# Mutating a minibinder against a DUF1641 domain-containing protein

Target sequence, from a DUF1641 domain-containing protein of Campylobacterales: MSEKVEVLKTKEMQELEAKMTMLIQTGRIDNLIDLMAVISDNIEMTTQPMVEKMIGTVDNLATAGFITENAVRFAKRESANNPVPTLFGILKLMKDEETRKGLAFMLNLTKGIGKQL

Starting design, a 94-residue minibinder: SPPLKTKAIIAGHIFKLKLYSLYFNNELTINEIKNAINEFLERVPDEYKDIGEDFAKKLNKVLGESSDDEDDLVDFIYAAADLVKEYDKAVKAA

Backbone model:
Amino acid sequence: MSEKVEVLKTKEMQELEAKMTMLIQTGRIDNLIDLMAVISDNIEMTTQPMVEKMIGTVDNLATAGFITENAVRFAKRESANNPVPTLFGILKLMKDEETRKGLAFMLNLTKGIGKQL
Amino acid sequence: SPPLKTKAIIAGHIFKLKLYSLYFNNELTINEIKNAINEFLERVPDEYKDIGEDFAKKLNKVLGESSDDEDDLVDFIYAAADLVKEYDKAVKAA
């Protein structure tokens, strides 16, 4: 039992993160809540650094999933109302501060990736 | 104690996950959020109950300014996420 736990370092943590991402993407967050509740109920049997790292990972992934889902729902609703903007319509969208913030973020992310290539 | 502090922090993160779950499942309403707040309070260890109740009071104040409109409830989730950060700080400082 203890030796199998030690094998969970890098590879099993990556597999856990992938499974958490899949659960969030499929809307199975309630299973993740149940897991967190079991960890909380058995906190005396876990290490504090491991629990804190798991909390941070879950929080980051779940928050990213929520932001993504909300943005997708917004984009679908807005595209249904304005399905194909003209070039002028695109320029009108860019007058909106929130649109410019999102675009600037994506361009800076692209630039950051480019610096690593 | 460190285990009780960690349980209090986990309770706050479970609350946040519950809000996301309600949203993903199209079950996000003021009443379901009130239920989630009560479930959070049940999870908070007695040692941190005063901090938990202060957090719940702030959540209910923000919720009282909302409606069952999805955009209002999404705004609530963002506000609640900020309040969870303040709750975490208060727990860690205690």

The target site is largely helical. It combines hydrophobic residues, including Ile29, Ile33, Met36, Ile55 and Phe66, with charged ones, including Asp30, Asp59, Glu69 and Arg73. The starting design lays helix 1 along this surface, while helix 4 reaches the target's Phe66, Arg73 and Arg77.

All structures and effects described here are computed by a structural model and have not been verified by measurement. Each step mutates the working design, meaning the best design so far, and is compared with it.

## Step 1: N25T

With N25T in place, the target is predicted to be engaged as well as by the working design. Asn25, on binder helix 1, only grazes the target's Asp30, and threonine makes no lasting contact. The position appears peripheral, and the mutation is not kept.

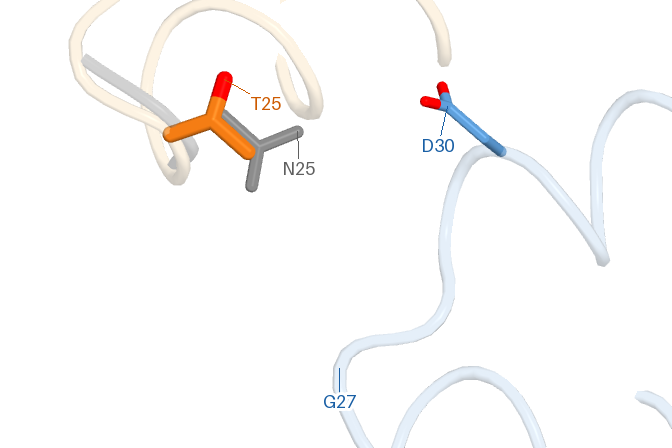
N25T near the target's Gly27 and Asp30, with the old side chain gray, the new one orange and target residues blue. These views use one predicted model apiece and draw its polar contacts as dashes; only those that persist from model to model count as bonds in the text.

## Step 2: S21L

The predicted effect of S21L on binding is neutral. Ser21, on binder helix 1, touches the target's Ile29 and hydrogen-bonds to its Asp30. Leucine gives up that bond but rests against both residues and the target's Ile33. The added hydrophobic contact may offset the lost polar one. Serine stays.

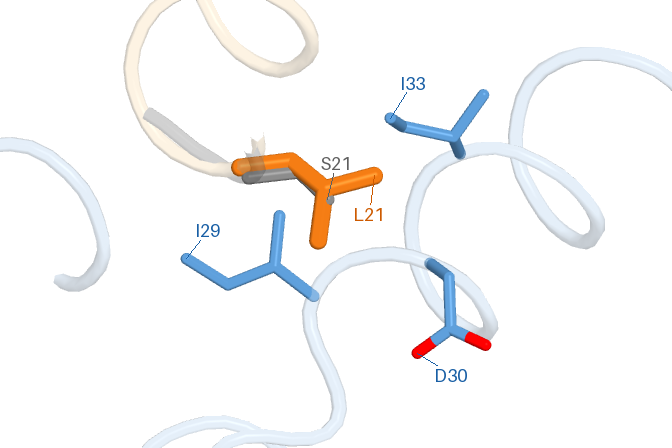
S21L beside the target's Ile29, Asp30 and Ile33.

## Step 3: I77V

Introduced into the working design, I77V is expected to preserve binding. Both side chains contact the target's Phe66 from helix 4, so the shorter valine seems sufficient. A new salt bridge between binder Glu70 and the target's Arg77 brings no net gain, and Ile77 is retained.

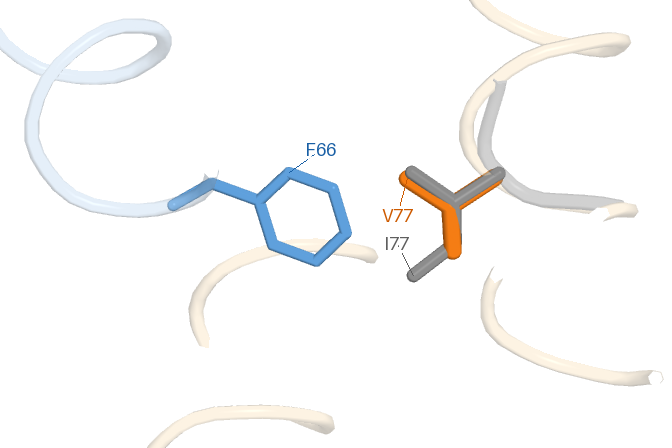
I77V against the target's Phe66.

## Step 4: K16E

The K16E variant is predicted to bind about as well as the working design. Lys16, on binder helix 1, forms a salt bridge with the target's Asp59, whereas glutamate puts a like charge beside it. Elsewhere, binder Leu17 reaches the target's Met36 and binder Glu70 pairs with the target's Arg77. These gains may compensate, or the original bridge may contribute little. Lys16 stays.

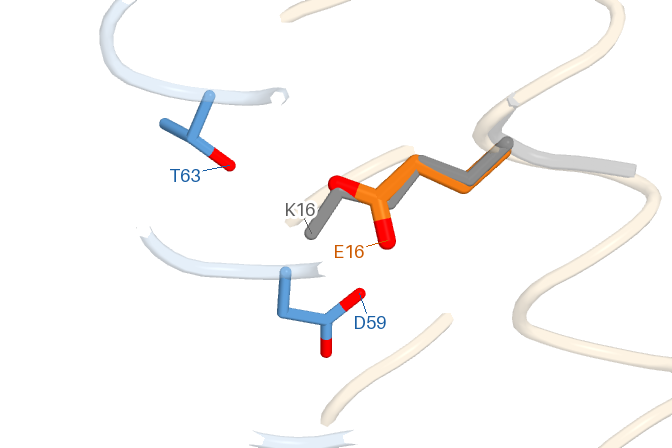
K16E near the target's Asp59 and Thr63.

## Step 5: Y78P

With Y78P in place, modelled binding is about unchanged. Tyr78, on binder helix 4, lies against the target's Phe66. Proline loses this contact and generally strains a helix, but binder Val74 now meets Phe66 and may substitute for the ring. The mutation is not adopted.

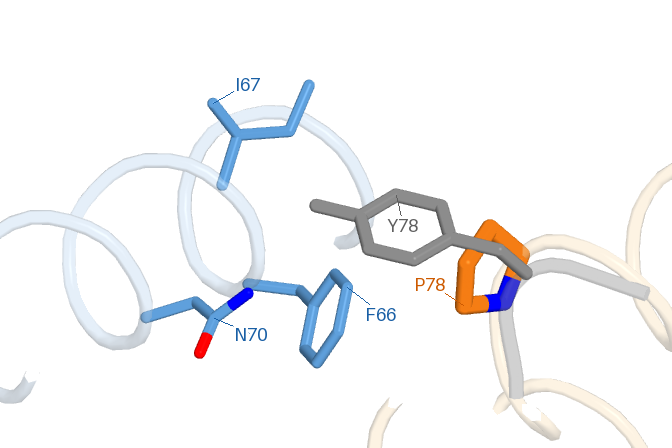
Y78P near the target's Phe66, Ile67 and Asn70.

## Step 6: F24R

The predicted effect of F24R on binding is favorable. Phe24, near the end of binder helix 1, contacts the target's Ile29, Gly65, Phe66 and Glu69. Arginine only brushes the target's Gly27, Ile29, Glu69 and Arg73, so the contacts do not readily explain the gain. A flexible, positive side chain may suit the vicinity of Glu69. F24R enters the working design.

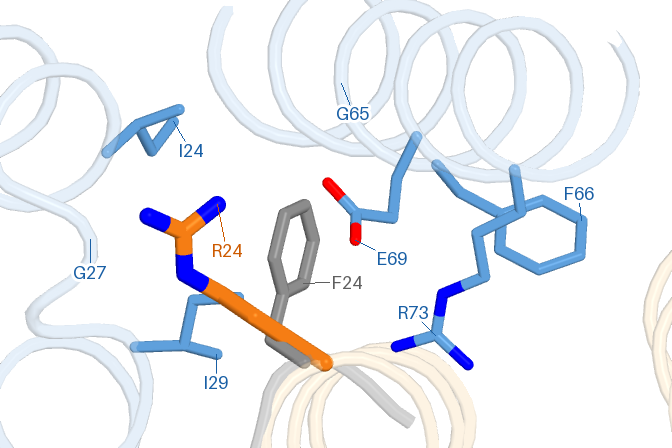
F24R among target residues including Gly27, Ile29, Phe66, Glu69 and Arg73.

## Step 7: Y20R

Engineered into the working design, Y20R is predicted to loosen binding. Tyr20, on binder helix 1, covers the target's Ala62, Thr63 and Phe66 and hydrogen-bonds to Thr63. Arginine keeps these contacts and adds a salt bridge to the target's Asp59, which binder His13 no longer touches. A flat ring probably fits this largely nonpolar patch better than a flexible charged chain. Tyr20 stays.

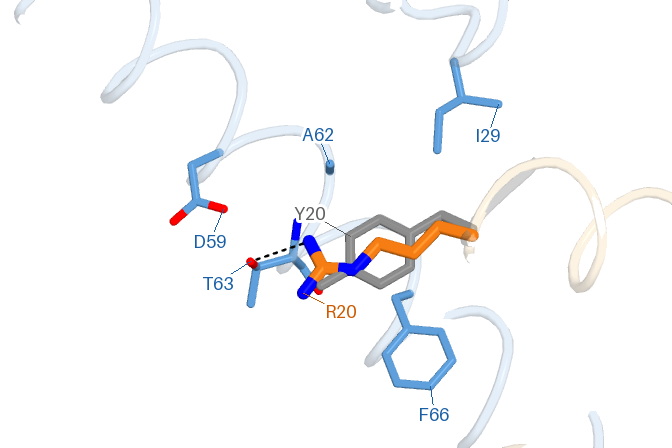
Y20R beside the target's Asp59, Ala62, Thr63 and Phe66.

## Step 8: K16L

The K16L variant is predicted to bind far worse. Leucine cannot form the salt bridge to the target's Asp59, and the model finds no reliable placement for the binder. Because glutamate was tolerated, before F24R was added, the lost bridge is an incomplete explanation. The position may need a polar side chain. The mutation is discarded.

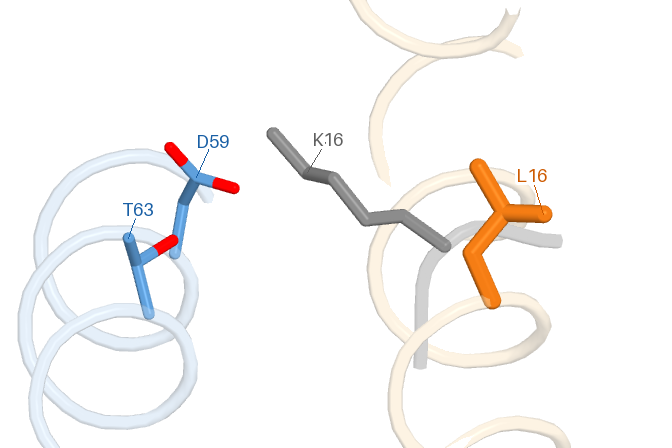
K16L, laid onto the earlier design's pose, near the target's Asp59 and Thr63.

## Step 9: K7F

With K7F in place, the target is predicted to be engaged less well. Lys7, early in binder helix 1, hydrogen-bonds to the backbone of the target's Ser40. Phenylalanine touches that residue but cannot donate the bond, and binder Leu17 loses the target's Val58. The ring may disturb how the helix sits. Lys7 is retained.

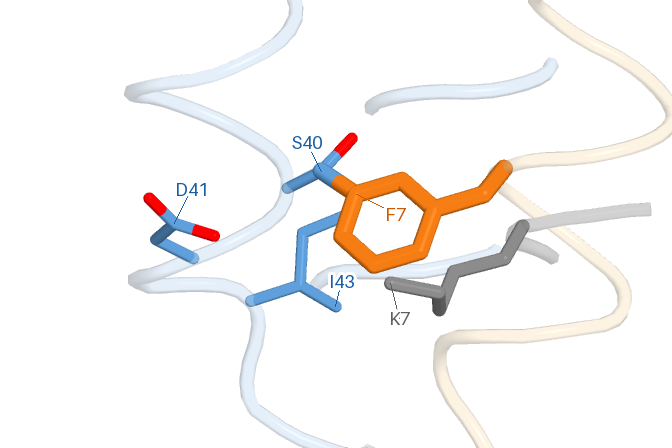
K7F near the target's Ser40, Asp41 and Ile43.

## Step 10: S21F

The predicted effect of S21F on binding is unfavorable. Phenylalanine contacts the target's Ile29 and Asp30 but loses serine's hydrogen bond, without reaching the target's Ile33 as leucine did. The binder's N-terminal end gains contacts with the target's Met45 and Glu52, while binder Leu17 loses the target's Val58. This suggests that the bulky ring shifts the helix. Ser21 stays.

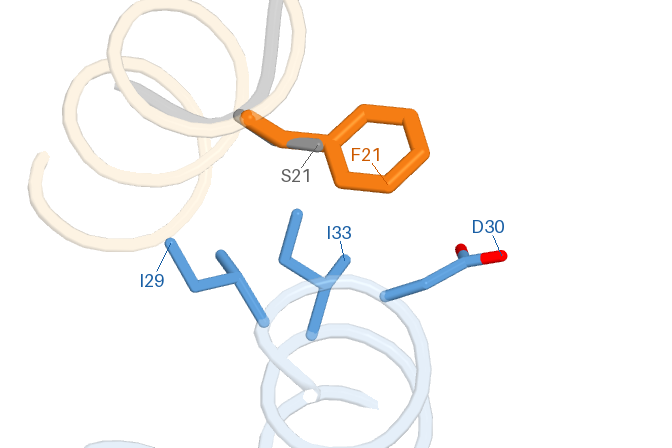
S21F beside the target's Ile29, Asp30 and Ile33.

## Step 11: P3A/Y78F/K92E

Introduced together, P3A/Y78F/K92E are predicted to tighten binding. On binder helix 1, Ala3 retains only a trace of proline's contact with the target's Ile43. On helix 4, Phe78 keeps the target's Phe66 and adds its Ile67, a nonpolar pairing that suits a ring without a hydroxyl. Glu92 sits near the like-charged target Glu52, where lysine had no steady partner. Binder Arg24 also gains a hydrogen bond to the backbone of the target's Gly27. The gain cannot be assigned to any one mutation, and all three are carried forward.

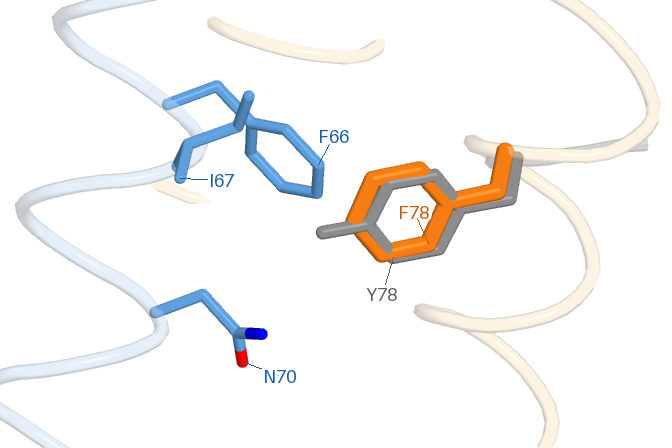
Y78F beside the target's Phe66, Ile67 and Asn70.

## Step 12: R24F

The R24F variant is predicted to bind far worse. Binder Arg24 by now forms a salt bridge with the target's Glu69 and hydrogen bonds involving the target's Gly27 and Arg73. Phenylalanine trades these for its earlier packing on the target's Ile29, Gly65, Phe66 and Glu69, and binder Ile10 loses the target's Val51. This reversal supports step 6 and suggests that arginine's polar contacts outweigh aromatic packing here. Arg24 stays.

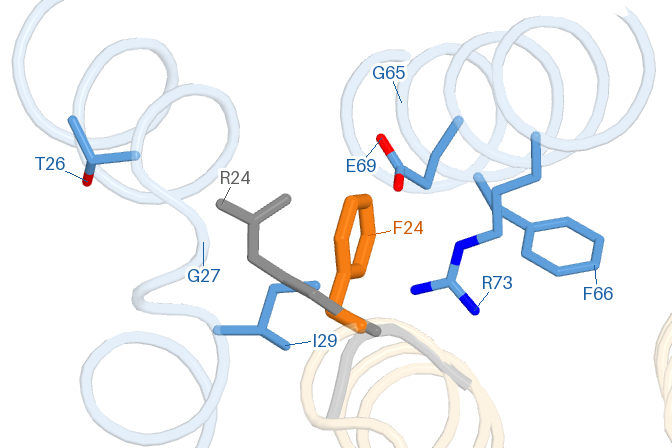
R24F among target residues including Gly27, Ile29, Phe66, Glu69 and Arg73.

## Step 13: K7F

With K7F in the current working design, modelled binding is far weaker. The binder's residue 7 moves from the target's Ile43 to its Ser40. Binder Ile10 loses the target's Val51, and binder Leu17 loses the target's Ile29 and Val58. As in step 9, the ring appears to unsettle hydrophobic contacts further along the helix. The mutation is again rejected.

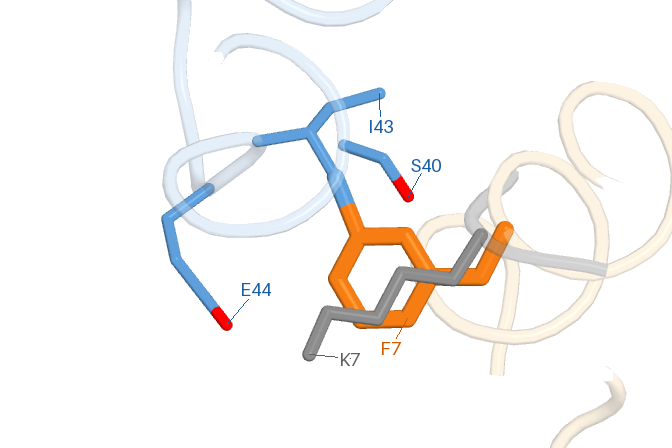
K7F near the target's Ser40, Ile43 and Glu44.

## Step 14: R24S/N26D/F78Y

The predicted effect of R24S/N26D/F78Y on binding is strongly unfavorable. Binder Ser24 hydrogen-bonds to the target's Glu69 but lacks arginine's charge and its reach to the target's Gly27. In the following loop, Asp26 turns a hydrogen bond with the target's Arg73 into a salt bridge. Binder Tyr78 loses the target's Ile67, and helix 1 loses packing on the target's Val51 and Ile29. Step 12 makes the removal of Arg24 a plausible cause, although it is not isolated here. None of the three is kept.

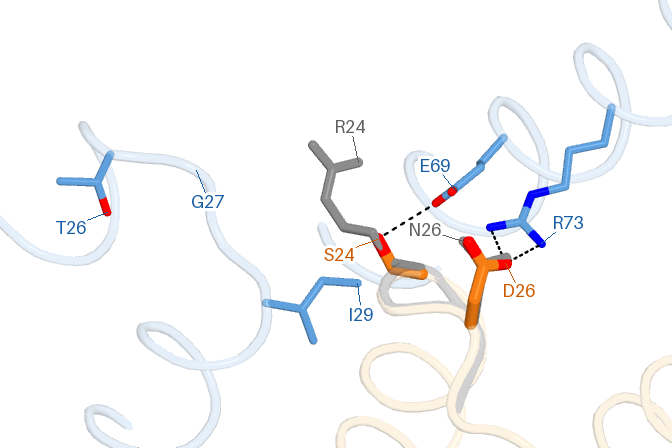
R24S and N26D near target residues including Gly27, Glu69 and Arg73.

## Step 15: Y20F/D71G/E92K

Engineered into the working design, Y20F/D71G/E92K are expected to preserve binding. Binder Phe20 still covers the target's Ala62, Thr63 and Phe66, without the hydrogen bond to Thr63. Binder Gly71 gives up a salt bridge to the target's Arg77, while Lys92 removes the like charge near the target's Glu52. Either these polar interactions matter little or the changes cancel. The working design is unchanged.

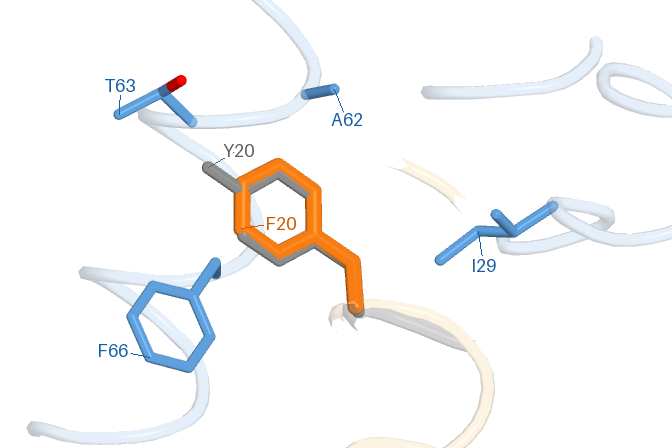
Y20F beside the target's Ile29, Ala62, Thr63 and Phe66.

## Step 16: I10K/L17V/Y20F

The I10K/L17V/Y20F variant is predicted to bind far worse, and no dependable binding arrangement emerges. Binder Ile10 had contacted the target's Ser40 and Val51, and binder Leu17 had nestled among the target's Ile29, Leu32, Ile33, Met36 and Val58. Lysine brings charge to a largely hydrophobic surface, and valine has less reach and favors helices less than leucine. Since Y20F was tolerated within step 15, the other two are likelier causes, though their effects cannot be separated. All are discarded.

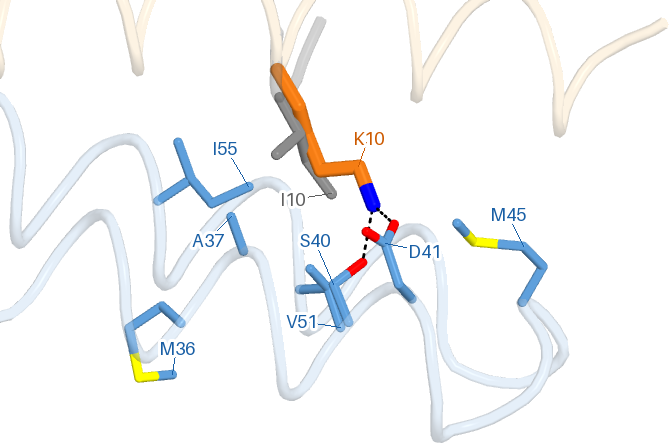
I10K among target residues including Met36, Ser40, Val51 and Ile55.

## Step 17: H13F

With H13F in place, the target is predicted to be engaged better. His13, on binder helix 1, contacts the target's Ile55 and Asp59. Phenylalanine keeps both and adds the target's Met36 and Val58, the latter no longer touched by binder Leu17. Binder Thr6 also gains a hydrogen bond to the target's Glu52. The larger, nonpolar ring probably fills this hydrophobic stretch more completely. H13F joins the working design.

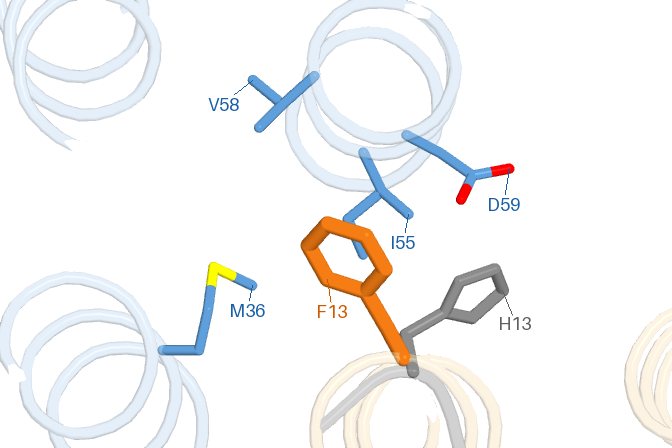
H13F against the target's Met36, Ile55, Val58 and Asp59.

## Step 18: Y23F

The predicted effect of Y23F on binding is neutral. On binder helix 1, either ring contacts the target's Phe66, Glu69, Asn70 and Arg73, but phenylalanine loses the hydrogen bond to Asn70. Binder Arg24 also loses its bonds to the target's Gly27 and Glu69, so those bonds alone may not explain arginine's advantage. Tyr23 stays.

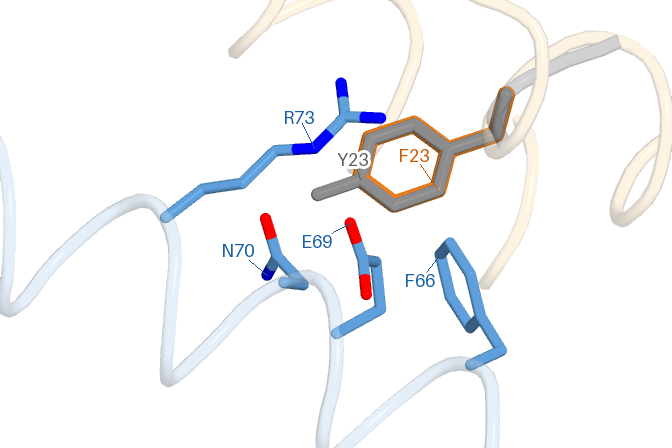
Y23F beside the target's Phe66, Glu69, Asn70 and Arg73.

## The resulting design

The best design overall carries P3A/H13F/F24R/Y78F/K92E. It is predicted to bind far better than the starting design, and its interface is modelled with confidence.

Final sequence: SPALKTKAIIAGFIFKLKLYSLYRNNELTINEIKNAINEFLERVPDEYKDIGEDFAKKLNKVLGESSDDEDDLVDFIFAAADLVKEYDKAVEAA

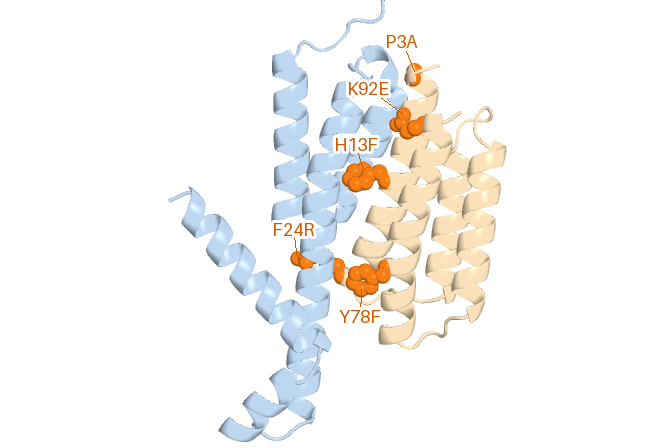
The final complex, with the target pale blue, the binder pale orange and side chains that differ from the start as orange spheres.

## What the target wants from a binder

The predictions favor a helix that lays hydrophobic side chains along the target's surface from Ile29 to Val58. Binder Ile10, Phe13, Ile14 and Leu17 form this core, with phenylalanine preferred over histidine at 13. Aromatic rings at binder positions 20 and 23 cover the region around the target's Phe66, and their hydroxyls appear dispensable. Helix 4 adds nonpolar contacts at 77 and 78 but tolerates more change.

At the margins, the predictions favor arginine at binder position 24, near the target's Gly27 and Glu69, lysine at 7, a charged residue at 16, and serine or leucine at 21. They disfavor phenylalanine at 7, 21 or 24, leucine at 16, arginine at 20, and lysine at 10 combined with valine at 17. An extra salt bridge does not by itself improve predicted binding, and variants that fare worse often lose packing along helix 1.